# A nanobody interface on a G domain-containing protein from Chloroflexota

The starting design was a nanobody (VHH) that sat across a helix and a nearby loop of its target, a G domain-containing protein from Chloroflexota. All structures were computed, and every outcome came from comparing modelled interfaces rather than from measurement. Residues are numbered sequentially along each chain, not by an antibody scheme.

Target sequence: MTVGVVGPCGAGKSTLVAGLKKHGIQGKHIAQEHSYVPYMWKRITNPDVLVYLAVSYPVSRIRRTLNWNENEYEEQLRRLEHAREHADLVLDTNPLNEQEVLDKVLEYLSANINPEKVK

Starting nanobody: QVQLQESGGGLVQAGGSLRLSCAASGSILSGAYAGWYRQAPGKQREFVAISYEGRTDYAGSVKGRFTISRDNAKNTVYLQMNSLEPEDTAVYYCNVIRSGSDYWGQGTQVTVSA

Modelled complex:
């Protein structure tokens, strides 16, 4: 089973992928926010589960001292629209720390994924 | 359940100053994002200022004129607004984000006359 992780910069994608690996789950950080092809995540990776991590512009800047402007943030959201519409889980990370994000994703996988269908 | 109460809005002439306050009903500011947003008539709510872990950030249109601060002992967030312009006219909202929760105040009107 491969869990694809998408979202704008500052959403915590790489941290989630690392946490999934520690739990024996293959996660892939998909750089959809940098692609002009709306469905790149499906064509290139085609994950079994797609997780979209949302973050607001102000939180993205201050959480990790991310230096970008609102136009750049909004362009990333446009590039992510297809992935967000097709995500199995959309998770607002603004009120969540890294462990809480991981816990919610693990809870979703446990409740919604049939182990016999893992590829 | 935490409640946020804003105060300090009002009418001011261009070039003037106002200080907004946002009092939290509980001890919630430590480890929290605290910020201010505003909404002018006919426009979407927009970011003004945010504070987190001793760091601050501002919208480009207010940088250098507005200062966010907080007093953890009083559970209060402030927005000092200097060199006010008519374009700053809006309802200003306090926002606190922590531990699974996203809190908003009711808003306070700021009106800047030419």
């Amino acid at each position: 089973m491969t869990v694809g992780v998408v979202g704008p910069c500052g959403a915590g994608k790489s941290t989630l992928v690392a946490g999934l690996k520690k739990h024996g789950i293959q996660g892939k950080h998909i750089a959809q926010e940098h692609s002009y092809v709306p469905y790149m995540w499906k064509r290139i990776t085609n994950p079994d589960v797609l997780v979209y991590l949302a973050v607001s512009y102000p939180v993205s800047r201050i959480r990790r001292t991310l230096n970008w402007n609102e136009n750049e943030y909004e362009e990333q959201l446009r590039r992510l629209e297809h992935a967000r519409e097709h995500a199995d889980l959309v998770l607002d990370t603004n009120p969540l720390n890294e462990q809480e994000v991981l816990d919610k994703v693990l809870e979703y996988l446990s409740a919604n994924i049939n182990p016999e269908k893992v590829k | 359940q935490v409640q946020l109460q804003e105060s300090g809005g009002g009418l001011v002439q261009a070039g003037g100053s106002l200080r907004l306050s946002c009092a939290a009903s509980g001890s919630i500011l430590s480890g929290a994002y605290a910020g201010w947003y505003r909404q002018a008539p006919g426009k979407q709510r927009e970011f003004v200022a945010i504070s987190y872990e001793g760091r601050t950030d501002y919208a480009g249109s207010v940088k250098g004129r507005f200062t966010i601060s907080r007093d953890n002992a009083k559970n209060t967030v402030y927005l000092q607004m200097n060199s006010l312009e008519p374009e700053d006219t809006a309802v200003y909202y306090c926002n606190v984000i922590r531990s699974g929760s996203d809190y908003w105040g009711q808003g306070t009107q700021v009106t800047v006359s030419a």

On the target helix, P58 lay against the binder's Y37, F47 and I50, while I62 was covered by the binder's Y33, I50, Y52 and R55. In CDR1, Y33 also touched target V59 and hydrogen-bonded to target R63. In CDR2, R55 hydrogen-bonded to the backbone of target I62, and D57 formed a salt bridge with target R61. CDR3 met the target loop, where binder I97 rested on N94 and P95 and binder G100 made a backbone-to-backbone hydrogen bond with P95.

Each mutant was built from and compared with the best design so far, called the reference.

## The CDR2 patch and the flanks of CDR3

The first mutant combined I to M at position 50 with S to W at position 51, and it ranked far worse. Binder I50 had rested on target P58 and I62, which S51 only grazed, and the mutant could not be placed reliably. A flexible methionine may have fitted the helix poorly, or tryptophan may have crowded CDR2.

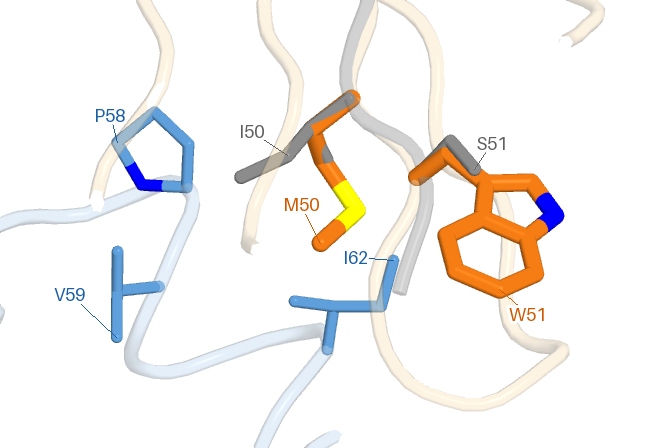
I to M at 50 and S to W at 51, overlaid on the reference pose by target P58, V59 and I62, with old side chains gray, new ones orange and target residues blue. Only one of the repeated predictions is pictured each time, with dashes for its possible hydrogen bonds; the text follows the consensus of the predictions, so the two can differ.

With I to F at position 50 and D to S at position 57, predicted binding was far weaker, and no dependable pose emerged. Serine could not supply the charge that binder D57 had paired with target R61, and phenylalanine put a rigid ring where isoleucine had fitted. Either could have been responsible.

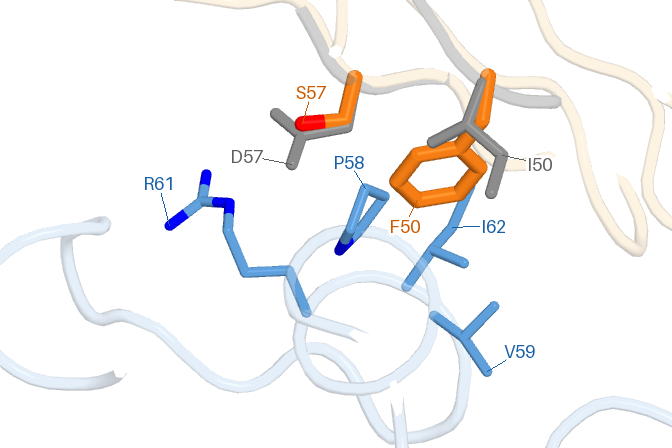
I to F at 50 and D to S at 57, overlaid on the reference pose by target P58, V59, R61 and I62.

The mutant carrying I to L at position 97 and D to E at position 102 ranked better. Leucine lay on target N94 and P95 as isoleucine had. Binder D102 had made no consistent contact, whereas E102 came near the like-charged target D92, normally an unfavorable arrangement. These contacts did not explain the gain. Both edits were carried forward, and in this new reference binder I50 also reached target V59, while Y33, Y52 and R55 all met target R63.

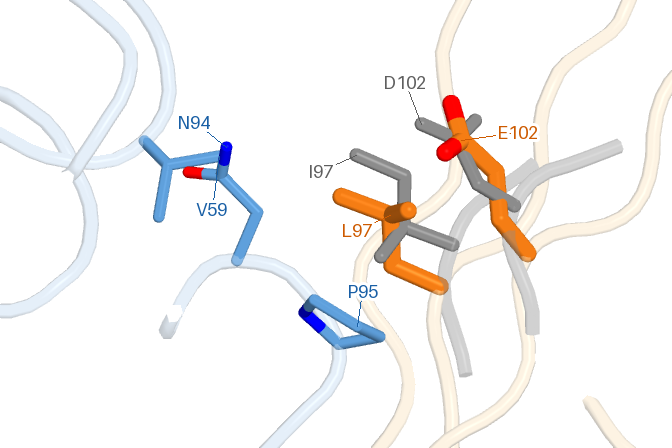
I to L at 97 and D to E at 102, with target V59, N94 and P95.

Pairing I to F at position 50 with Y to L at position 52 made predicted binding far weaker. Binder I50 had covered target P58, V59 and I62, and Y52 had lain against I62 and R63, but the mutant's position was uncertain. Both replacements were hydrophobic, suggesting that this patch depended on shape as well as nonpolar character.

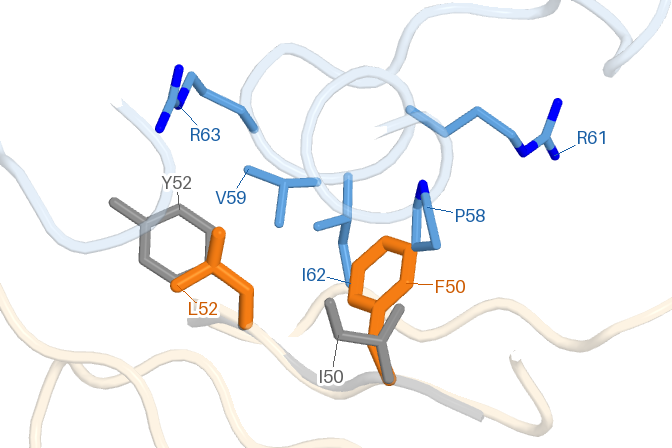
I to F at 50 and Y to L at 52, overlaid on the reference pose by target P58, V59, R61, I62 and R63.

S to Y at position 51, together with Y to D at position 52, ranked far worse and left no trustworthy pose. Aspartate removed the ring that had covered target I62 and R63, and set a charge beside a hydrophobic side chain. A tyrosine one position earlier, where serine had hardly met the target, apparently could not stand in for it.

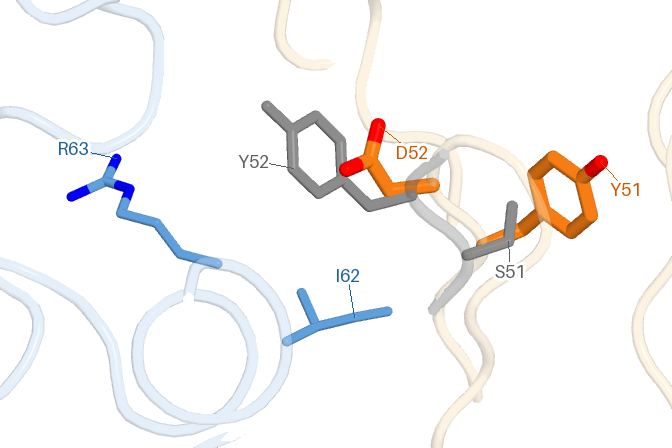
S to Y at 51 and Y to D at 52, overlaid on the reference pose by target I62 and R63.

## The tip of CDR3 and the edge of CDR2

Predicted binding became far weaker with L to E at position 97 and G to D at position 100. The reference had held target N94 and P95 through binder L97, and P95 through the backbone of G100, whereas the mutant had no well-defined placement. The new carboxylates may have been costly to bury, or repelled by the target's nearby D92 and E100.

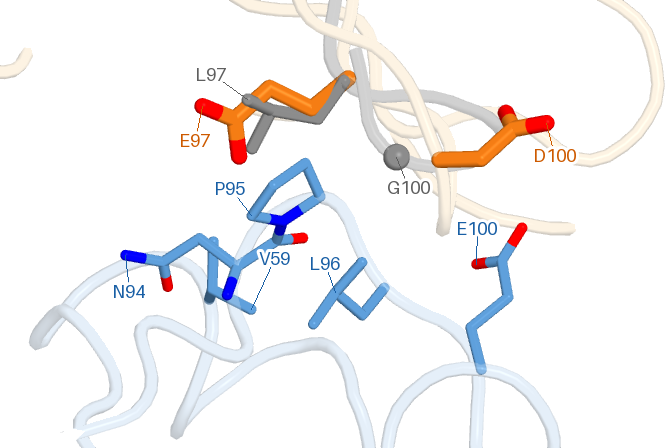
L to E at 97 and G to D at 100, overlaid on the reference pose by target V59, N94, P95, L96 and E100.

The next mutant joined I to Y at position 50 with G to W at position 100 and ranked far worse. It added large rings at both binder I50's contact with the helix and G100's contact with target P95, and no convincing complex resulted. Crowding was plausible, though it could not be assigned to either site.

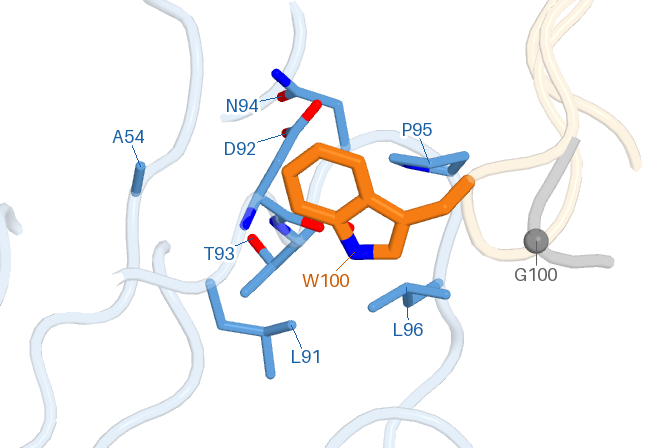
G to W at 100, overlaid on the reference pose by target A54, L91, D92, T93, N94, P95 and L96.

For Y to S at position 52 with R to F at position 55, predicted binding was far weaker, and the pose was unresolved. Serine was probably too small to cover target I62 and R63 as tyrosine had. Phenylalanine's side chain could not donate the hydrogen bonds that binder R55 had made to their backbone.

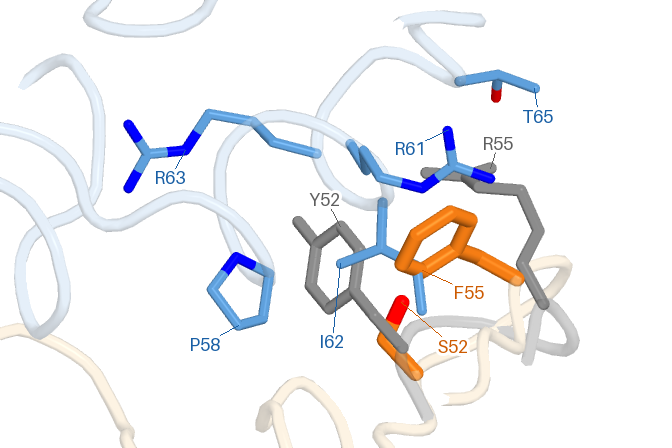
Y to S at 52 and R to F at 55, overlaid on the reference pose by target P58, R61, I62, R63 and T65.

The combination of S to R at position 99 and G to Y at position 100 ranked worse. Binder S99 had only brushed target P95 and E100, while R99 made a backbone hydrogen bond with P95. Binder Y100 kept glycine's backbone bond and added contacts with target L96, E100 and K104. Position 100 could therefore hold a large ring, but the extra contacts brought no advantage and did not explain the decline.

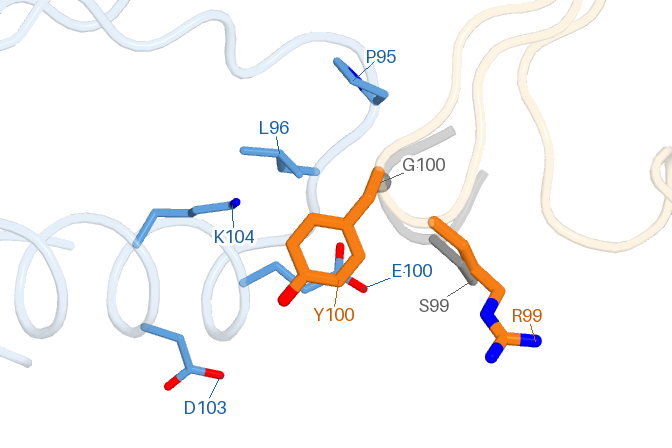
S to R at 99 and G to Y at 100, with target P95, L96, E100, D103 and K104.

## CDR1 against the helix

Y to L at position 33 and S to N at position 99 together gave weaker predicted binding. Binder Y33 had spanned target V59, I62 and R63 and hydrogen-bonded to R63, but leucine reached only V59. Asparagine at 99 remained as peripheral as serine, so the lost reach and hydroxyl of tyrosine were the likelier cause.

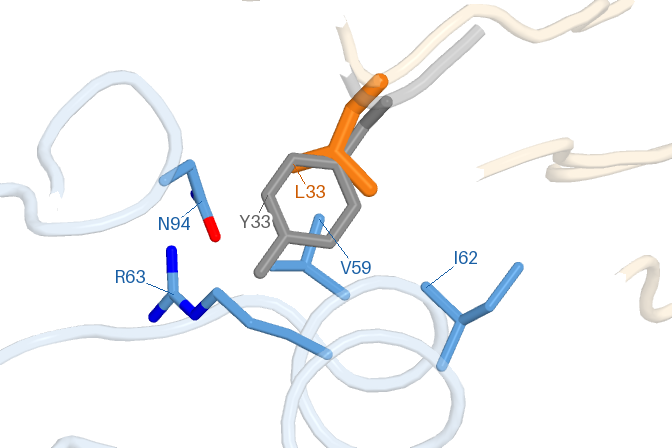
Y to L at 33, with target V59, I62, R63 and N94.

A mutant with Y to D at position 33 and G to A at position 100 ranked far worse and could not be positioned with confidence. Aspartate might in principle have paired with target R63, but it lacked tyrosine's broad surface for V59 and I62. Any effect of alanine on the backbone bond to target P95 could not be separated out.

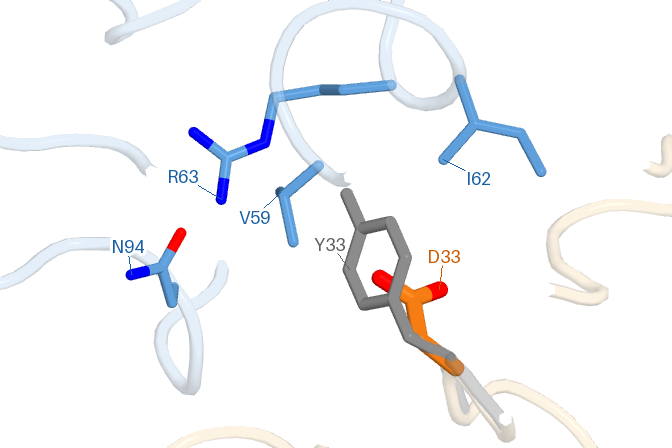
Y to D at 33, overlaid on the reference pose by target V59, I62, R63 and N94.

When Y to D at position 33 was paired with I to V at position 50, predicted binding was far weaker, again without a reliable pose. Both edits shortened binder side chains that had covered target V59 and I62. The repeated result pointed toward aspartate at 33, although valine was never tested alone.

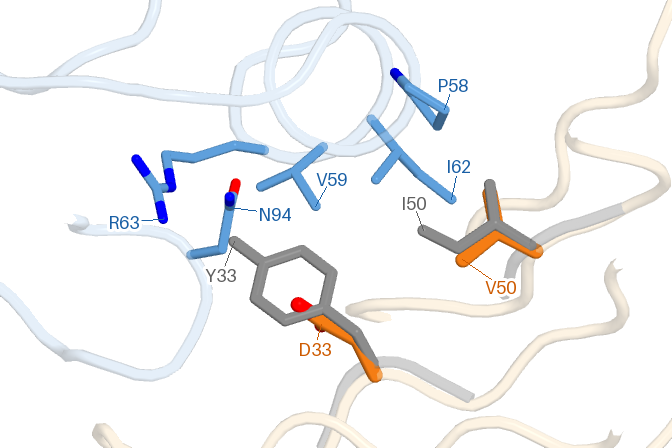
Y to D at 33 and I to V at 50, overlaid on the reference pose by target P58, V59, I62, R63 and N94.

## CDR3 and the CDR2 contacts at positions 52 and 55

R to L at position 55, with L to I at position 97, ranked worse. Binder L55 still touched target I62 but lost arginine's hydrogen bonds to the backbone of I62 and R63. The restored I97 met target N94 and P95 as before. Binder Y37 regained contact with target P58 and S99 gained a hydrogen bond to target E100, apparently without offsetting the lost bonds or any cost of reversing the earlier edit at 97.

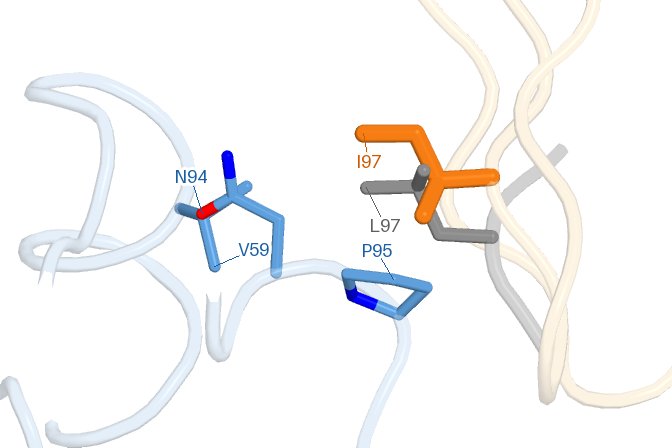
L to I at 97, with target V59, N94 and P95.

Predicted binding was far weaker for S to D at position 99 combined with S to E at position 101. Both serines had skimmed target P95, with S99 also near target E100, and the mutant yielded no credible pose. Added negative charge, next to binder E102 and facing an acidic target residue, probably caused repulsion.

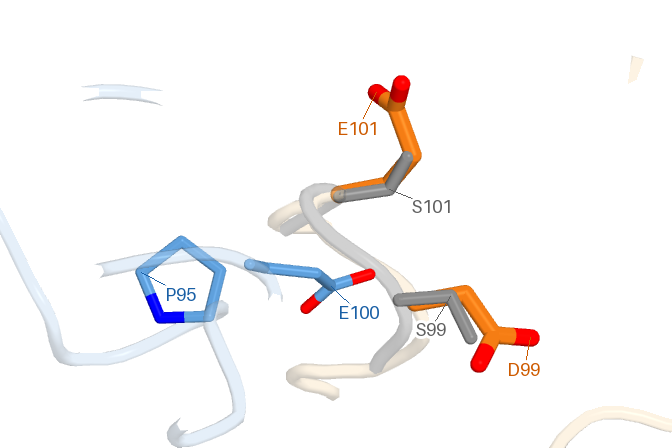
S to D at 99 and S to E at 101, with target P95 and E100.

With R to G at position 98 and S to I at position 101, predicted binding was stronger. Old and new residues alike made only glancing contact with target P95, so direct contacts did not account for the gain. The pair may have altered the conformation that CDR3 preferred. Both edits entered the reference.

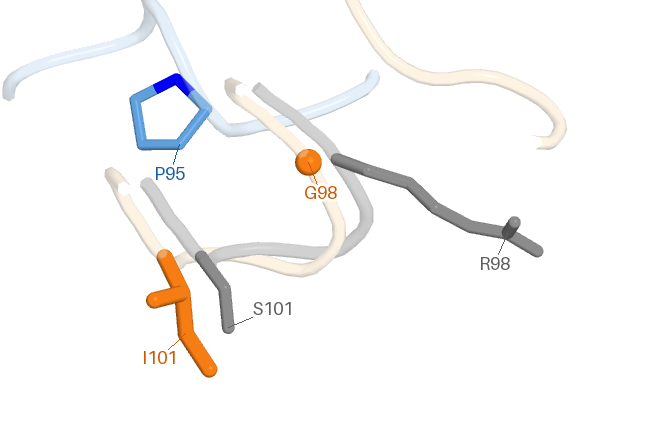
R to G at 98 and S to I at 101, with target P95.

The mutant with Y to H at position 52 and G to H at position 100 ranked far worse, and its placement was unclear. Histidine offered target I62 and R63 a smaller, more polar ring than binder Y52 had. Because tyrosine at 100 had earlier preserved the bond to target P95, position 52 was the stronger suspect, though neither edit was isolated.

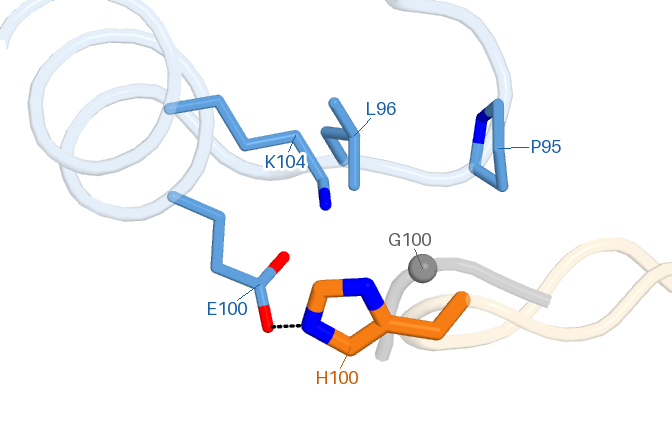
G to H at 100, overlaid on the reference pose by target P95, L96, E100 and K104.

R to L at position 55 and L to P at position 97 made predicted binding far weaker, with no firm pose. Binder L55 had earlier allowed a pose despite losing arginine's hydrogen bonds, albeit with a different CDR3. Proline was thus the likelier disruption, since it would have constrained the backbone and shortened the side chain that met target N94 and P95.

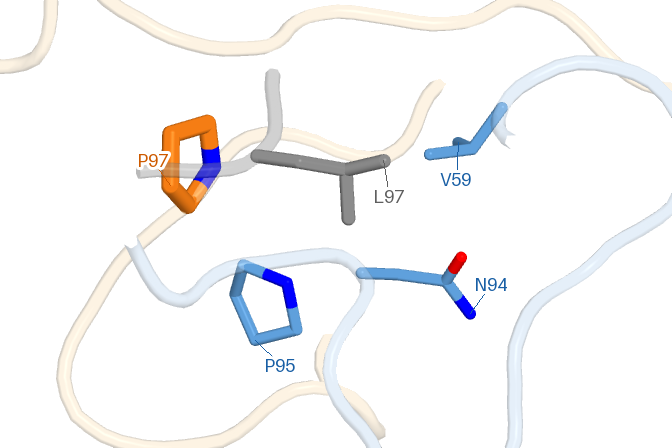
L to P at 97, overlaid on the reference pose by target V59, N94 and P95.

## The interface as a whole

The best design differed from the start only in CDR3, carrying L97, G98, I101 and E102. It ranked far better than the starting nanobody, and its predicted interface was moderately confident. Binder S99 now joined G100 in backbone hydrogen bonding to target P95.

Final nanobody: QVQLQESGGGLVQAGGSLRLSCAASGSILSGAYAGWYRQAPGKQREFVAISYEGRTDYAGSVKGRFTISRDNAKNTVYLQMNSLEPEDTAVYYCNVLGSGIEYWGQGTQVTVSA

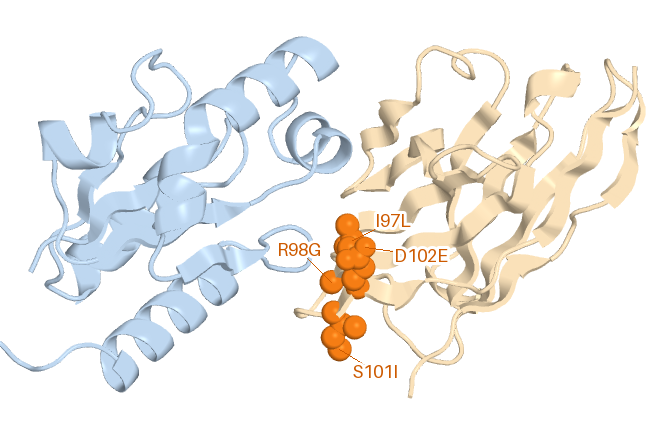
The final complex, with the target pale blue, the binder pale orange and side chains that differ from the start as orange spheres.

Because edits always came in pairs, preferences at single positions remained inferences. Against the target helix, the predictions favored tyrosines at binder positions 33 and 52 and isoleucine at 50, covering P58, V59, I62 and R63, with F47 beside P58. They also favored keeping the polar contacts of binder R55 with the helix backbone and D57 with target R61. Every mutant that altered position 33, 50, 52, 55 or 57 ranked below its reference.

Against the target loop, the predictions favored an aliphatic residue at binder position 97, leucine in the best design, and a CDR3 backbone able to hydrogen-bond to P95, with S99 and G100 retained between G98 and I101. They disfavored rings at 50 or 51, smaller replacements for the tyrosines, proline at 97, and acidic residues at 97 or 99 to 101, although glutamate was accommodated at 102.